Designing a minibinder against Staphylococcus protein vraC

The surface that this binder covers on Staphylococcus protein vraC has two parts: a beta strand with an exposed backbone edge, and a neighbouring helical face where hydrophobic side chains lie among arginines. The 68-residue starting design lays its first strand along that edge and its first helix across the face, while its second helix reaches a loop just before the target's strand.

Target sequence: MPHYSNVGHTETRHIKVDQTTLHTYQALFDMSLSQEIPLLFFARYWRDFTIFQPFVGAEVMLVDTTLKYVTPLYCDESIKATLTFKSAKQIKNFEQFRFELVLNDSNVIQQTFVRRDS

Starting design: EWQRIRTRYYEKDGKTYAVARSPKLTKEIVKAALDQLVEYMPRFRRLVESGAKVTVTRDGNTVTFRFD

Predicted complex (target, then binder):
């Protein structure tokens, strides 16, 4: 069950993506094999963060993703990842939750999830 | 510069649809949108795990994923 108590909280983790994992992802998407990680790849790491745990297995729907790619990200390097629970709002029959992931203090992924009120 | 992907969901005639839209709809964005549906959304993960077929239809800046 999503929790409003974590709104405004941030959590920093260090992520290292091994080459095999990256190449598997690239092959699935018919991308050239590269040491450079596509930014959207990091959307797979939400579940590694404590502030996102209430949403793991919850019946939420992803409705918006925004990306800003500033500096390249490479496999086999330690990447600083800071996730922020930006907001939780009631909108009519829906709850809306927004998260922001900042990578190496530069690249940004923002995602908005919604859940129907029962 | 920012990229944006908007995703909406519908059910019709017993089929589940996910519709993703981006001003710069690339092959990467289309495939990543499908991956995220399966990876992070229990409903879509359950559909794929139960053997649902996925039909991908692209029209300009819009891609539709139909799960049968």
């Amino acid at each position: 069950m999503p929790h409003y108590s974590n709104v405004g909280h941030t959590e920093t983790r260090h992520i290292k993506v091994d080459q095999t994992t990256l190449h598997t992802y690239q092959a699935l998407f018919d991308m050239s094999l590269s040491q450079e990680i596509p930014l959207l790849f990091f959307a797979r790491y939400w579940r590694d963060f404590t502030i996102f745990q209430p949403f793991v297995g919850a019946e939420v729907m992803l409705v918006d993703t925004t990306l800003k790619y500033v500096t390249p990200l490479y496999c086999d390097e330690s990447i600083k990842a800071t996730l922020t629970f930006k907001s939780a709002k009631q909108i009519k029959n829906f709850e809306q939750f927004r998260f922001e992931l900042v990578l190496n203090d530069s690249n940004v992924i923002q995602q908005t999830f919604v859940r129907r009120d029962s | 510069e920012w990229q944006r992907i908007r995703t909406r969901y519908y059910e019709k005639d017993g089929k589940t649809y996910a519709v993703a839209r981006s001003p710069k709809l690339t092959k990467e964005i289309v495939k990543a949108a499908l991956d995220q549906l399966v990876e992070y959304m229990p409903r879509f993960r359950r559909l794929v795990e139960s053997g649902a077929k996925v039909t991908v239809t692209r029209d300009g800046n819009t891609v539709t994923f139909r799960f049968d």

All structures and binding effects here come from computer prediction, so they are presumably reasonable guesses, but none has been measured. Each step mutates the current lead, the best design up to that point, and is compared with it. Mutations are always in the binder, and target residues are identified as such.

Step 1. Does R6N/P42N help, hurt or make no difference? The prediction is neutral. On the binder's first strand, R6 only grazes target V63 and D64, whereas N6 hydrogen-bonds to D64. In the second helix, P42 rests against target G57 and A58, and N42 largely lets go of them. A small gain may offset a small loss, and the starting design stays the lead.

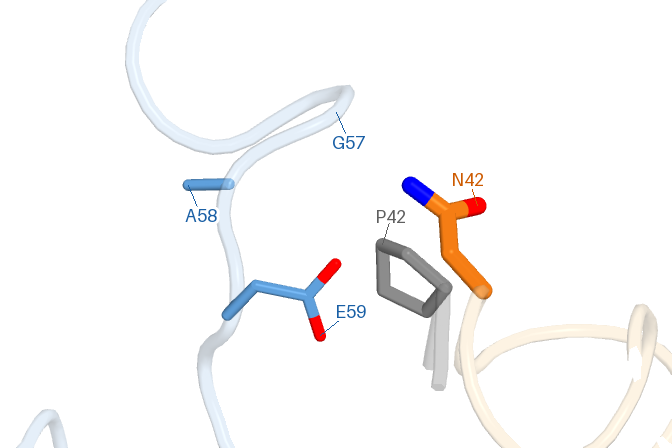
P42N beside target G57, A58 and E59, with the old side chain in gray, the new one in orange and target residues in blue. Dashes in these pictures mark polar contacts in a single prediction; the text follows the consensus of the predictions, so the two can differ.

Step 2. After A32E/Y40F, how does the binder compare with the current lead? It is predicted to bind comparably. Both sites are in the first helix. E32 keeps alanine's contact with target L40 and adds a hydrogen bond to target Y25. Lacking a hydroxyl, F40 gives up tyrosine's bonds to the backbone of target A43 and R44 and sits against target W46 and F52. The exchange brings no net benefit and is not kept.

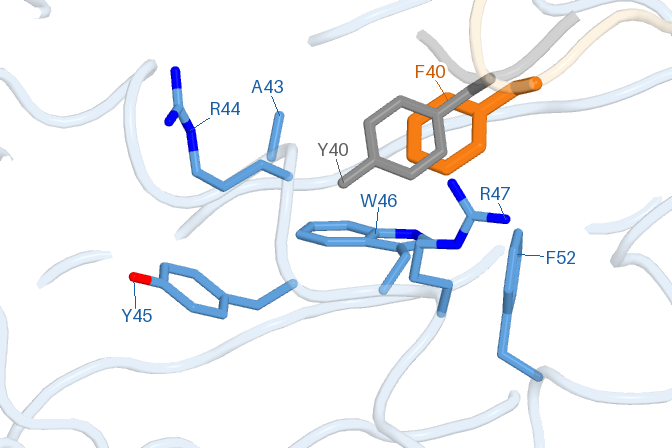
Y40F with target A43, R44, W46 and F52.

Step 3. True or false: Q3V/Y9H would outperform the current lead. False, it is expected to underperform. V3 pairs with target L67 through the backbone, just as Q3 does. Farther along the strand, Y9 lies against target M61 and L62 and hydrogen-bonds to the L62 backbone, but H9 retains only the M61 contact. The shorter ring is the likelier cause, since it no longer reaches L62.

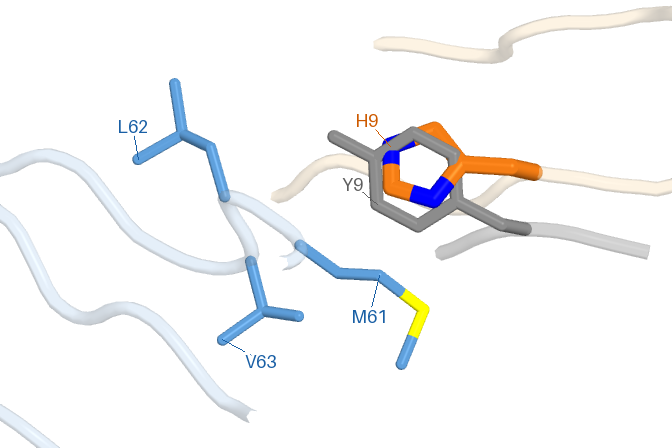
Y9H with target M61, L62 and V63.

Step 4. Would R4N/Y9L make the binder better? Probably not; the model makes it look worse. On the strand, N4 replaces arginine's salt bridge to target D64 with hydrogen bonds to target D64, T66 and the T65 backbone. L9 loses tyrosine's hold on target L62 and scarcely reaches target M61. The new polar contacts apparently cannot cover these losses, although either mutation could contribute.

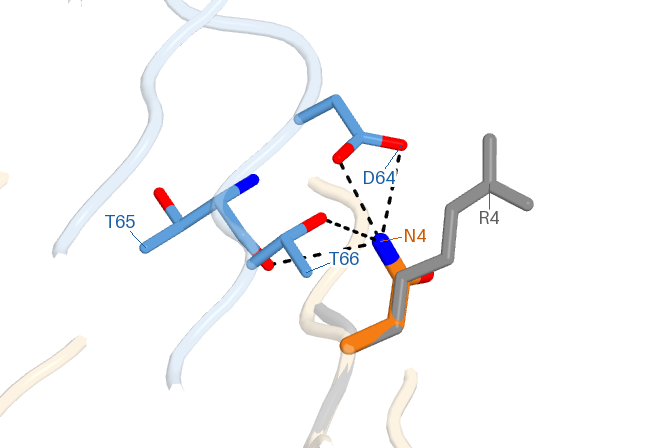
R4N with target D64, T65 and T66.

Step 5. Is there any binding penalty from E39R? None; it is a predicted bonus. In the first helix, E39 has a hydrogen bond through its backbone to target R47. R39 loses this and brings its positive charge close to target R44, which would normally be unfavorable. The contacts do not explain the gain, but it belongs to this one mutation, and E39R is carried forward in the new lead.

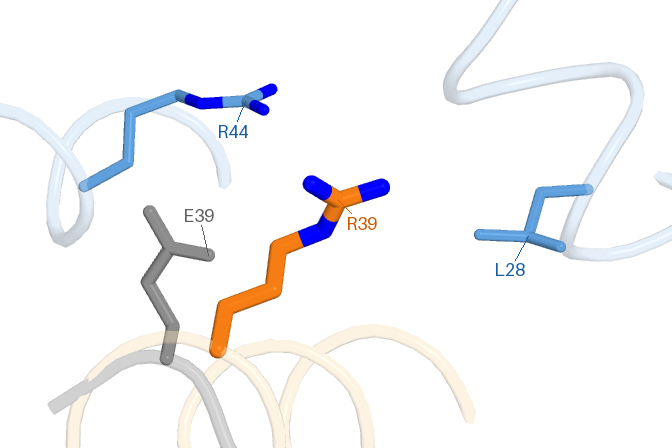
E39R with target L28 and R44.

Step 6. Does Q36R/P42L help, hurt or leave binding unchanged? It hurts, by the prediction. Q36, in the first helix, hydrogen-bonds to target Q111. R36 keeps that bond, adds one to target T65 and presses against target A43 and L62. L42 touches target G57 as proline does. Elsewhere, binder I5 loses its side-chain contact with target T65, and binder R46 its salt bridge to target E59. The larger residues may unsettle the surrounding fit.

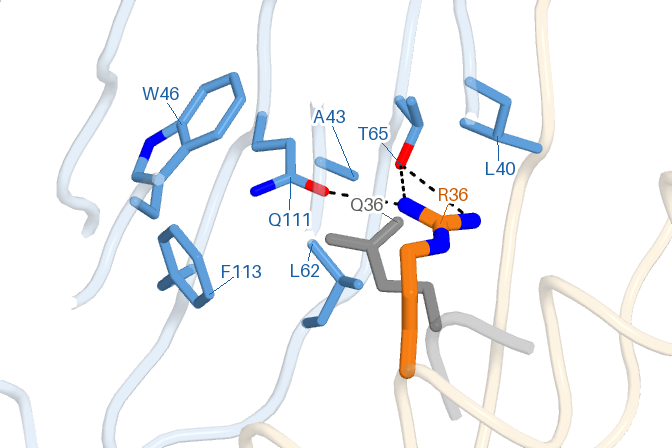
Q36R among target A43, L62, T65 and Q111.

Step 7. With I5K/D35E, how does the binder measure up to the current lead? Its predicted binding is far worse. K5 preserves isoleucine's backbone pairing and side-chain contact with target T65. In the first helix, E35 keeps aspartate's contact with target F29, adds target Y25 and forms a salt bridge with target R44. No lost contact accounts for the drop. One plausible cause is that lysine brings a charge near the target's leucines, where isoleucine is better suited.

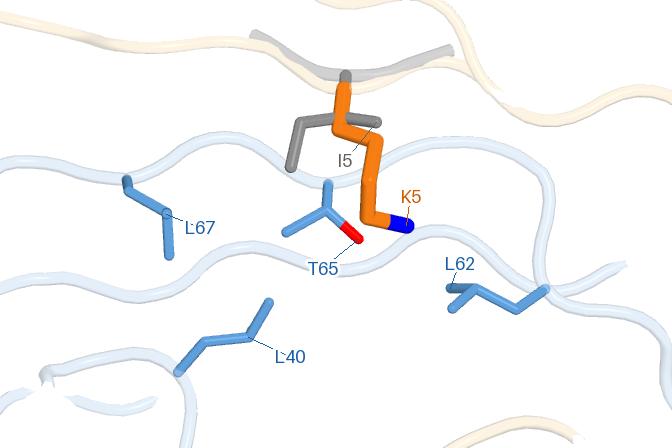
I5K with target L40, L62, T65 and L67.

Step 8. True or false: R43Y would beat the current lead. False, the two are predicted to tie. R43, in the second helix, leans on target M61, while Y43 leaves it and only brushes target E59. That arginine contact seems dispensable, but tyrosine offers no advantage, so R43 stays.

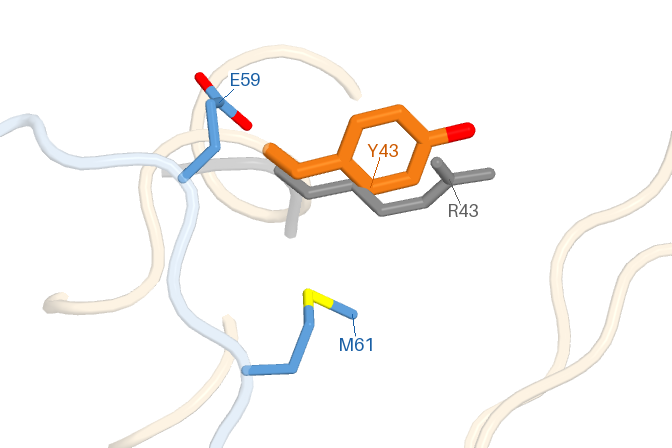
R43Y with target E59 and M61.

Step 9. Would D35A/F44K improve the binder? Probably not; its computed binding looks worse. A35 still touches target F29, as aspartate does. In the second helix, F44 lies against target M61, whereas K44 finds no lasting partner on the target. An aromatic ring suits methionine's nonpolar side chain better than a charged lysine does, which makes F44K the stronger suspect.

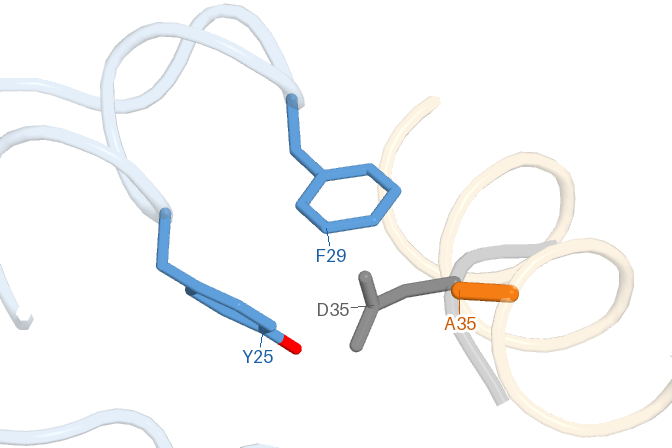
D35A with target Y25 and F29.

Step 10. Does D35S carry a binding penalty? None is predicted, and no bonus either. Serine gives up aspartate's contact with target F29 and makes no stable replacement. Position 35 therefore seems to contribute little in this lead, which strengthens the case against F44K in step 9. The lead keeps D35.

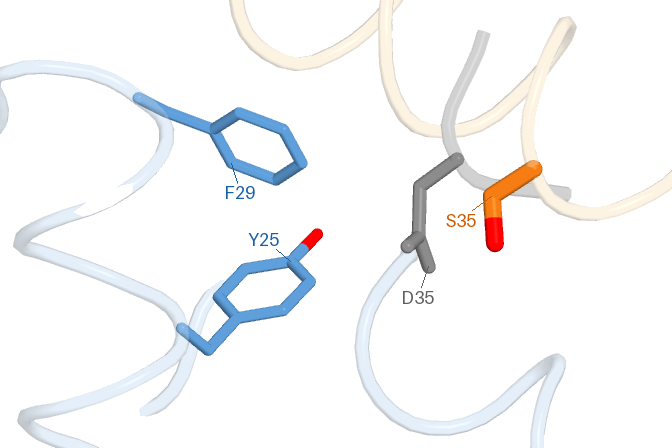
D35S with target Y25 and F29.

Step 11. Is Y9F/Y40N helpful, harmful or neutral? It is predicted to be harmful. F9 keeps tyrosine's contacts with target M61 and L62 but not its hydrogen bond to the L62 backbone. Y40 touches and hydrogen-bonds to target R44 in this lead, while the smaller N40 bonds to the backbone of target A43 instead. Both sites lose something, so this step cannot divide the cost between them.

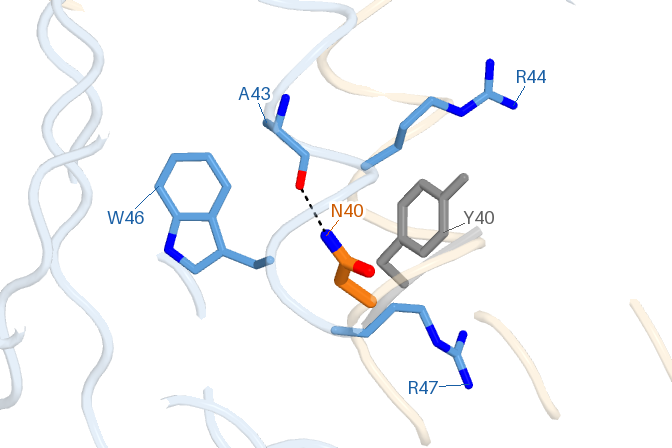
Y40N with target A43, R44, W46 and R47.

Step 12. Following E1D/Y9F, how does the binder compare with the current lead? It binds worse in the model. At the binder's N-terminus, glutamate and aspartate alike only skim target L67, K68 and Y69. F9 again keeps the ring contacts and loses the bond to the backbone of target L62. With so little changing at position 1, the missing tyrosine hydroxyl is the most likely explanation.

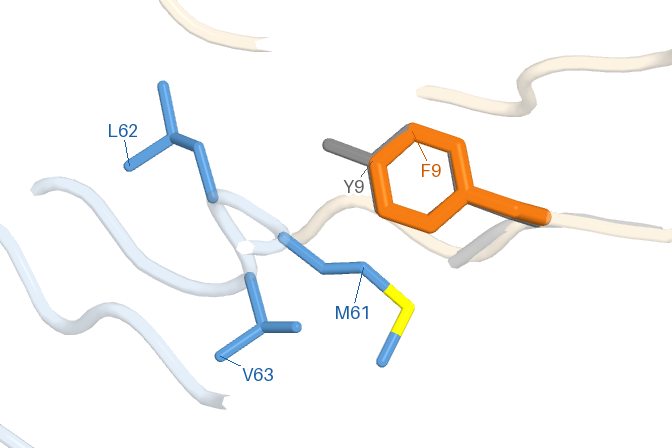
Y9F with target M61, L62 and V63.

Step 13. True or false: K31Y/Q36G would do better than the current lead. False, it is predicted to fall behind. In the first helix, Y31 keeps lysine's contact with target F29 but drops its hydrogen bond to that residue's backbone. G36 has no side chain to replace glutamine's bond to target Q111, and glycine also tends to weaken helices. Either change could be responsible.

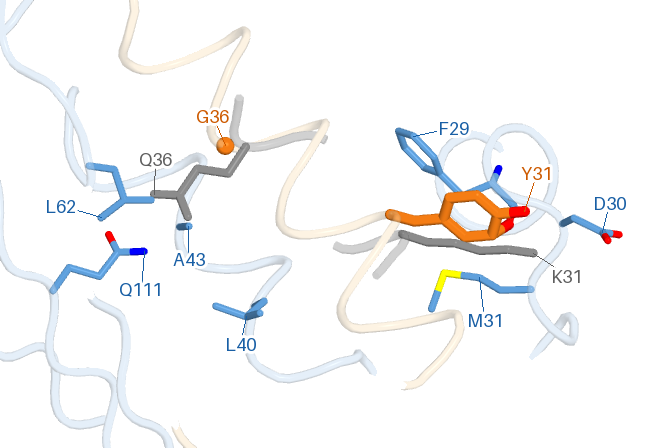
K31Y and Q36G with target F29, A43, L62 and Q111.

Step 14. Would Q3V/Y40D make a better binder? Probably yes, going by the prediction. V3 keeps the backbone pairing with target L67, and valine suits a beta strand. D40 gives up tyrosine's hold on target R44 and makes only slight contact with it and target A43, although an acid may suit this arginine-bearing surface. Elsewhere, binder I29 gains target L67, K31 gains target M31, and the A32 backbone bonds to target Y25. Neither mutation can take sole credit, and both enter the new lead.

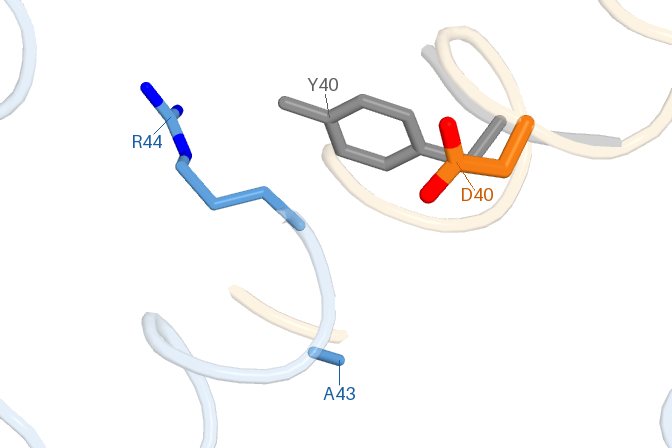
Y40D with target A43 and R44.

Step 15. Any binding penalty from I29V/R39G? Yes, a large predicted penalty. I29 reaches from the first helix to target L67, and the shorter V29 loses that hydrophobic contact. R39 lies against target R44 despite their like charges, while G39 has only a bond through its backbone to target R47. Binder M41 also loses target V60, and P42 loses target A58. Lost packing and a more flexible helix may both matter.

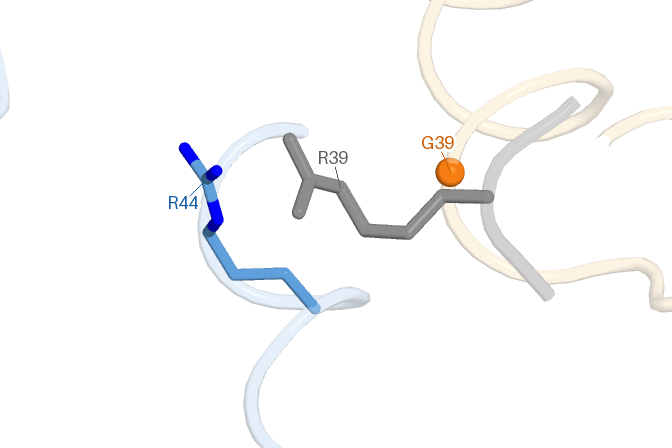
R39G with target R44.

Step 16. Does E28I/R46L help, hurt or do neither? It is predicted to hurt badly. In the first helix, I28 keeps glutamate's contact with target M31 and adds target P38. In the second, L46 cannot replace arginine's salt bridge to target E59. Binder D35 also loses a salt bridge to target R44, and M41 and P42 lose target V60 and A58. These scattered losses suggest a wider disturbance, which cannot be pinned on one mutation.

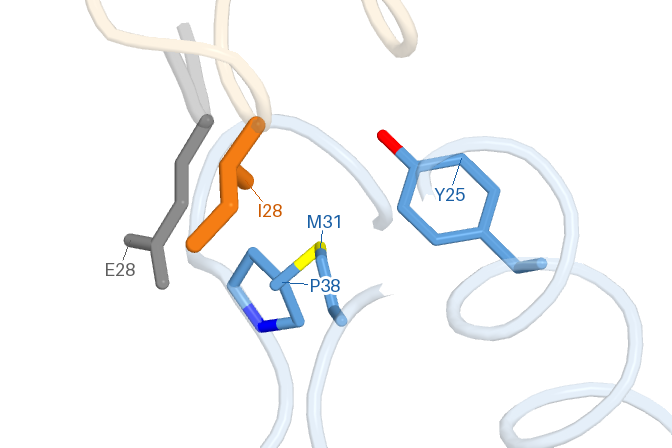
E28I with target Y25, M31 and P38.

Step 17. After A32G, how does the binder stand against the current lead? Its modelled binding is comparable. A32 touches target L40 and bonds through its backbone to target Y25, while G32 is only loosely near them. Binder I5 meanwhile gains target L67. Together with step 2, this suggests that position 32 is tolerant, and alanine stays.

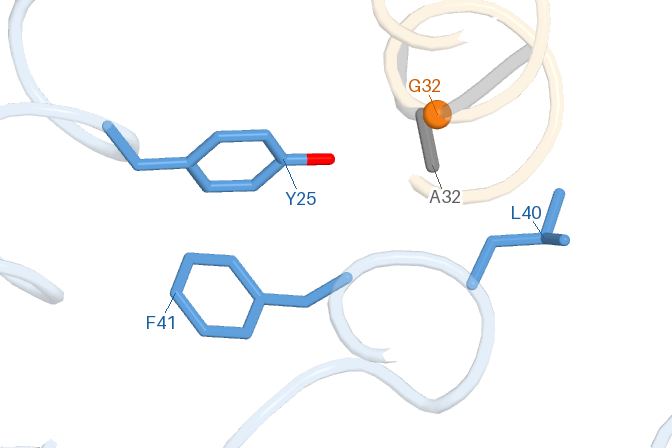
A32G with target Y25, L40 and F41.

Step 18. True or false: K27E/A33L would outperform the current lead. True, it is predicted to do so. Both sites are in the first helix. Neither K27 nor E27 holds a lasting target contact here. A33 grazes target L40, and L33 grazes both L40 and target L62, while binder I5 gains target L67. Leucine may fill out this hydrophobic region, but such light contacts explain little, and the charge reversal could also contribute. Both mutations are carried forward.

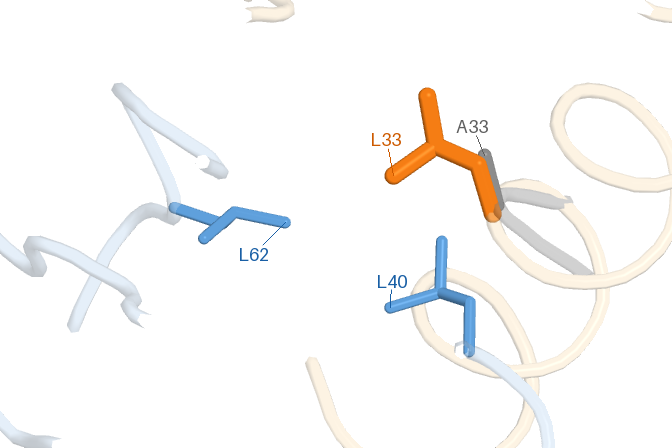
A33L with target L40 and L62.

Step 19. Would R4Q/R46A improve on the current lead? Probably not; the prediction looks unchanged. Q4 stays against target D64, with a hydrogen bond in place of arginine's salt bridge. A46 abandons the salt bridge to target E59, and binder M41, P42 and R43 each lose a nearby contact. Neither bridge seems essential in this lead, so the broken E59 bridge alone is unlikely to explain step 16. The pair is not kept.

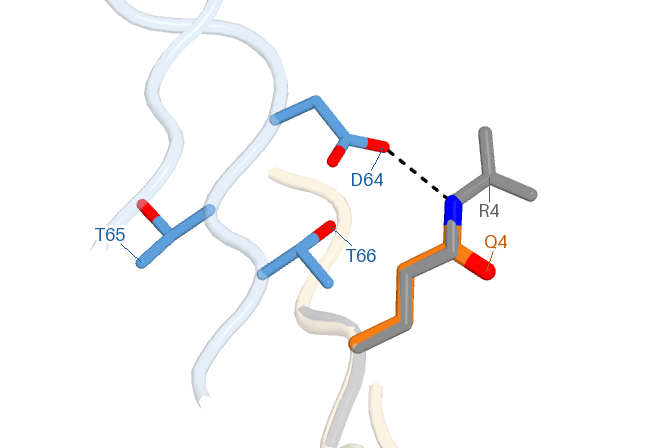
R4Q with target D64, T65 and T66.

The best design overall comes from step 18 and carries Q3V/K27E/A33L/E39R/Y40D. It is predicted to bind far better than the starting design, with a confidently modelled interface in which binder D40 forms a salt bridge with target R47.

Final design: EWVRIRTRYYEKDGKTYAVARSPKLTEEIVKALLDQLVRDMPRFRRLVESGAKVTVTRDGNTVTFRFD

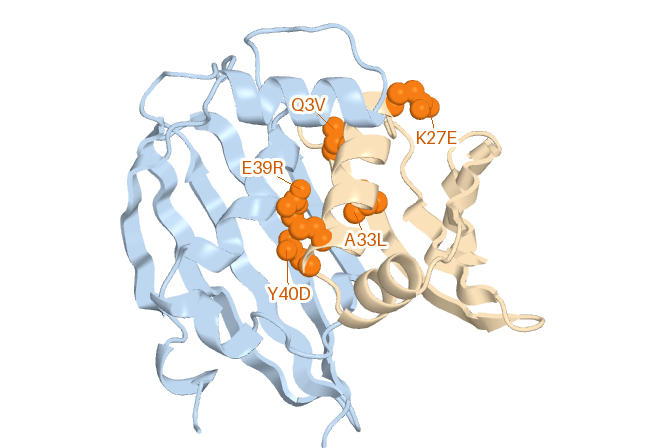
The whole final complex, with the target in pale blue, the binder in pale orange and the side chains that differ from the start as orange spheres.

What does vraC want from a binder? The predicted designs rest on a strand whose positions 3, 5 and 7 pair with the backbone of target L67, T65 and V63. The untested W2 covers target T66 to K68, V108 and Q110. The predictions favor a hydrophobic isoleucine at 5 and, most consistently, tyrosine at 9, with its ring against target M61 and L62 and its hydroxyl available to the L62 backbone. Every replacement of Y9 fares worse, though each comes with a second mutation.

In the helices, the predictions favor isoleucine at 29 for target L67, glutamine at 36 for target Q111, and an aromatic ring at 44 for target M61, all inferred from paired mutations. Arginine at 39 is the only predicted gain shown in isolation. V3 with D40, and E27 with L33, are favored as pairs.

Binder positions 32, 35 and 43 tolerate some change, and the salt bridges from 4 and 46 appear optional. The predictions argue against lysine at the hydrophobic positions 5 and 44, glycine at 36 or 39, arginine at 36, and the E28I/R46L combination, although all of these were tested only as pairs. They also caution against judging a mutation by its added contacts, since several variants gain hydrogen bonds or salt bridges and are still predicted to bind worse.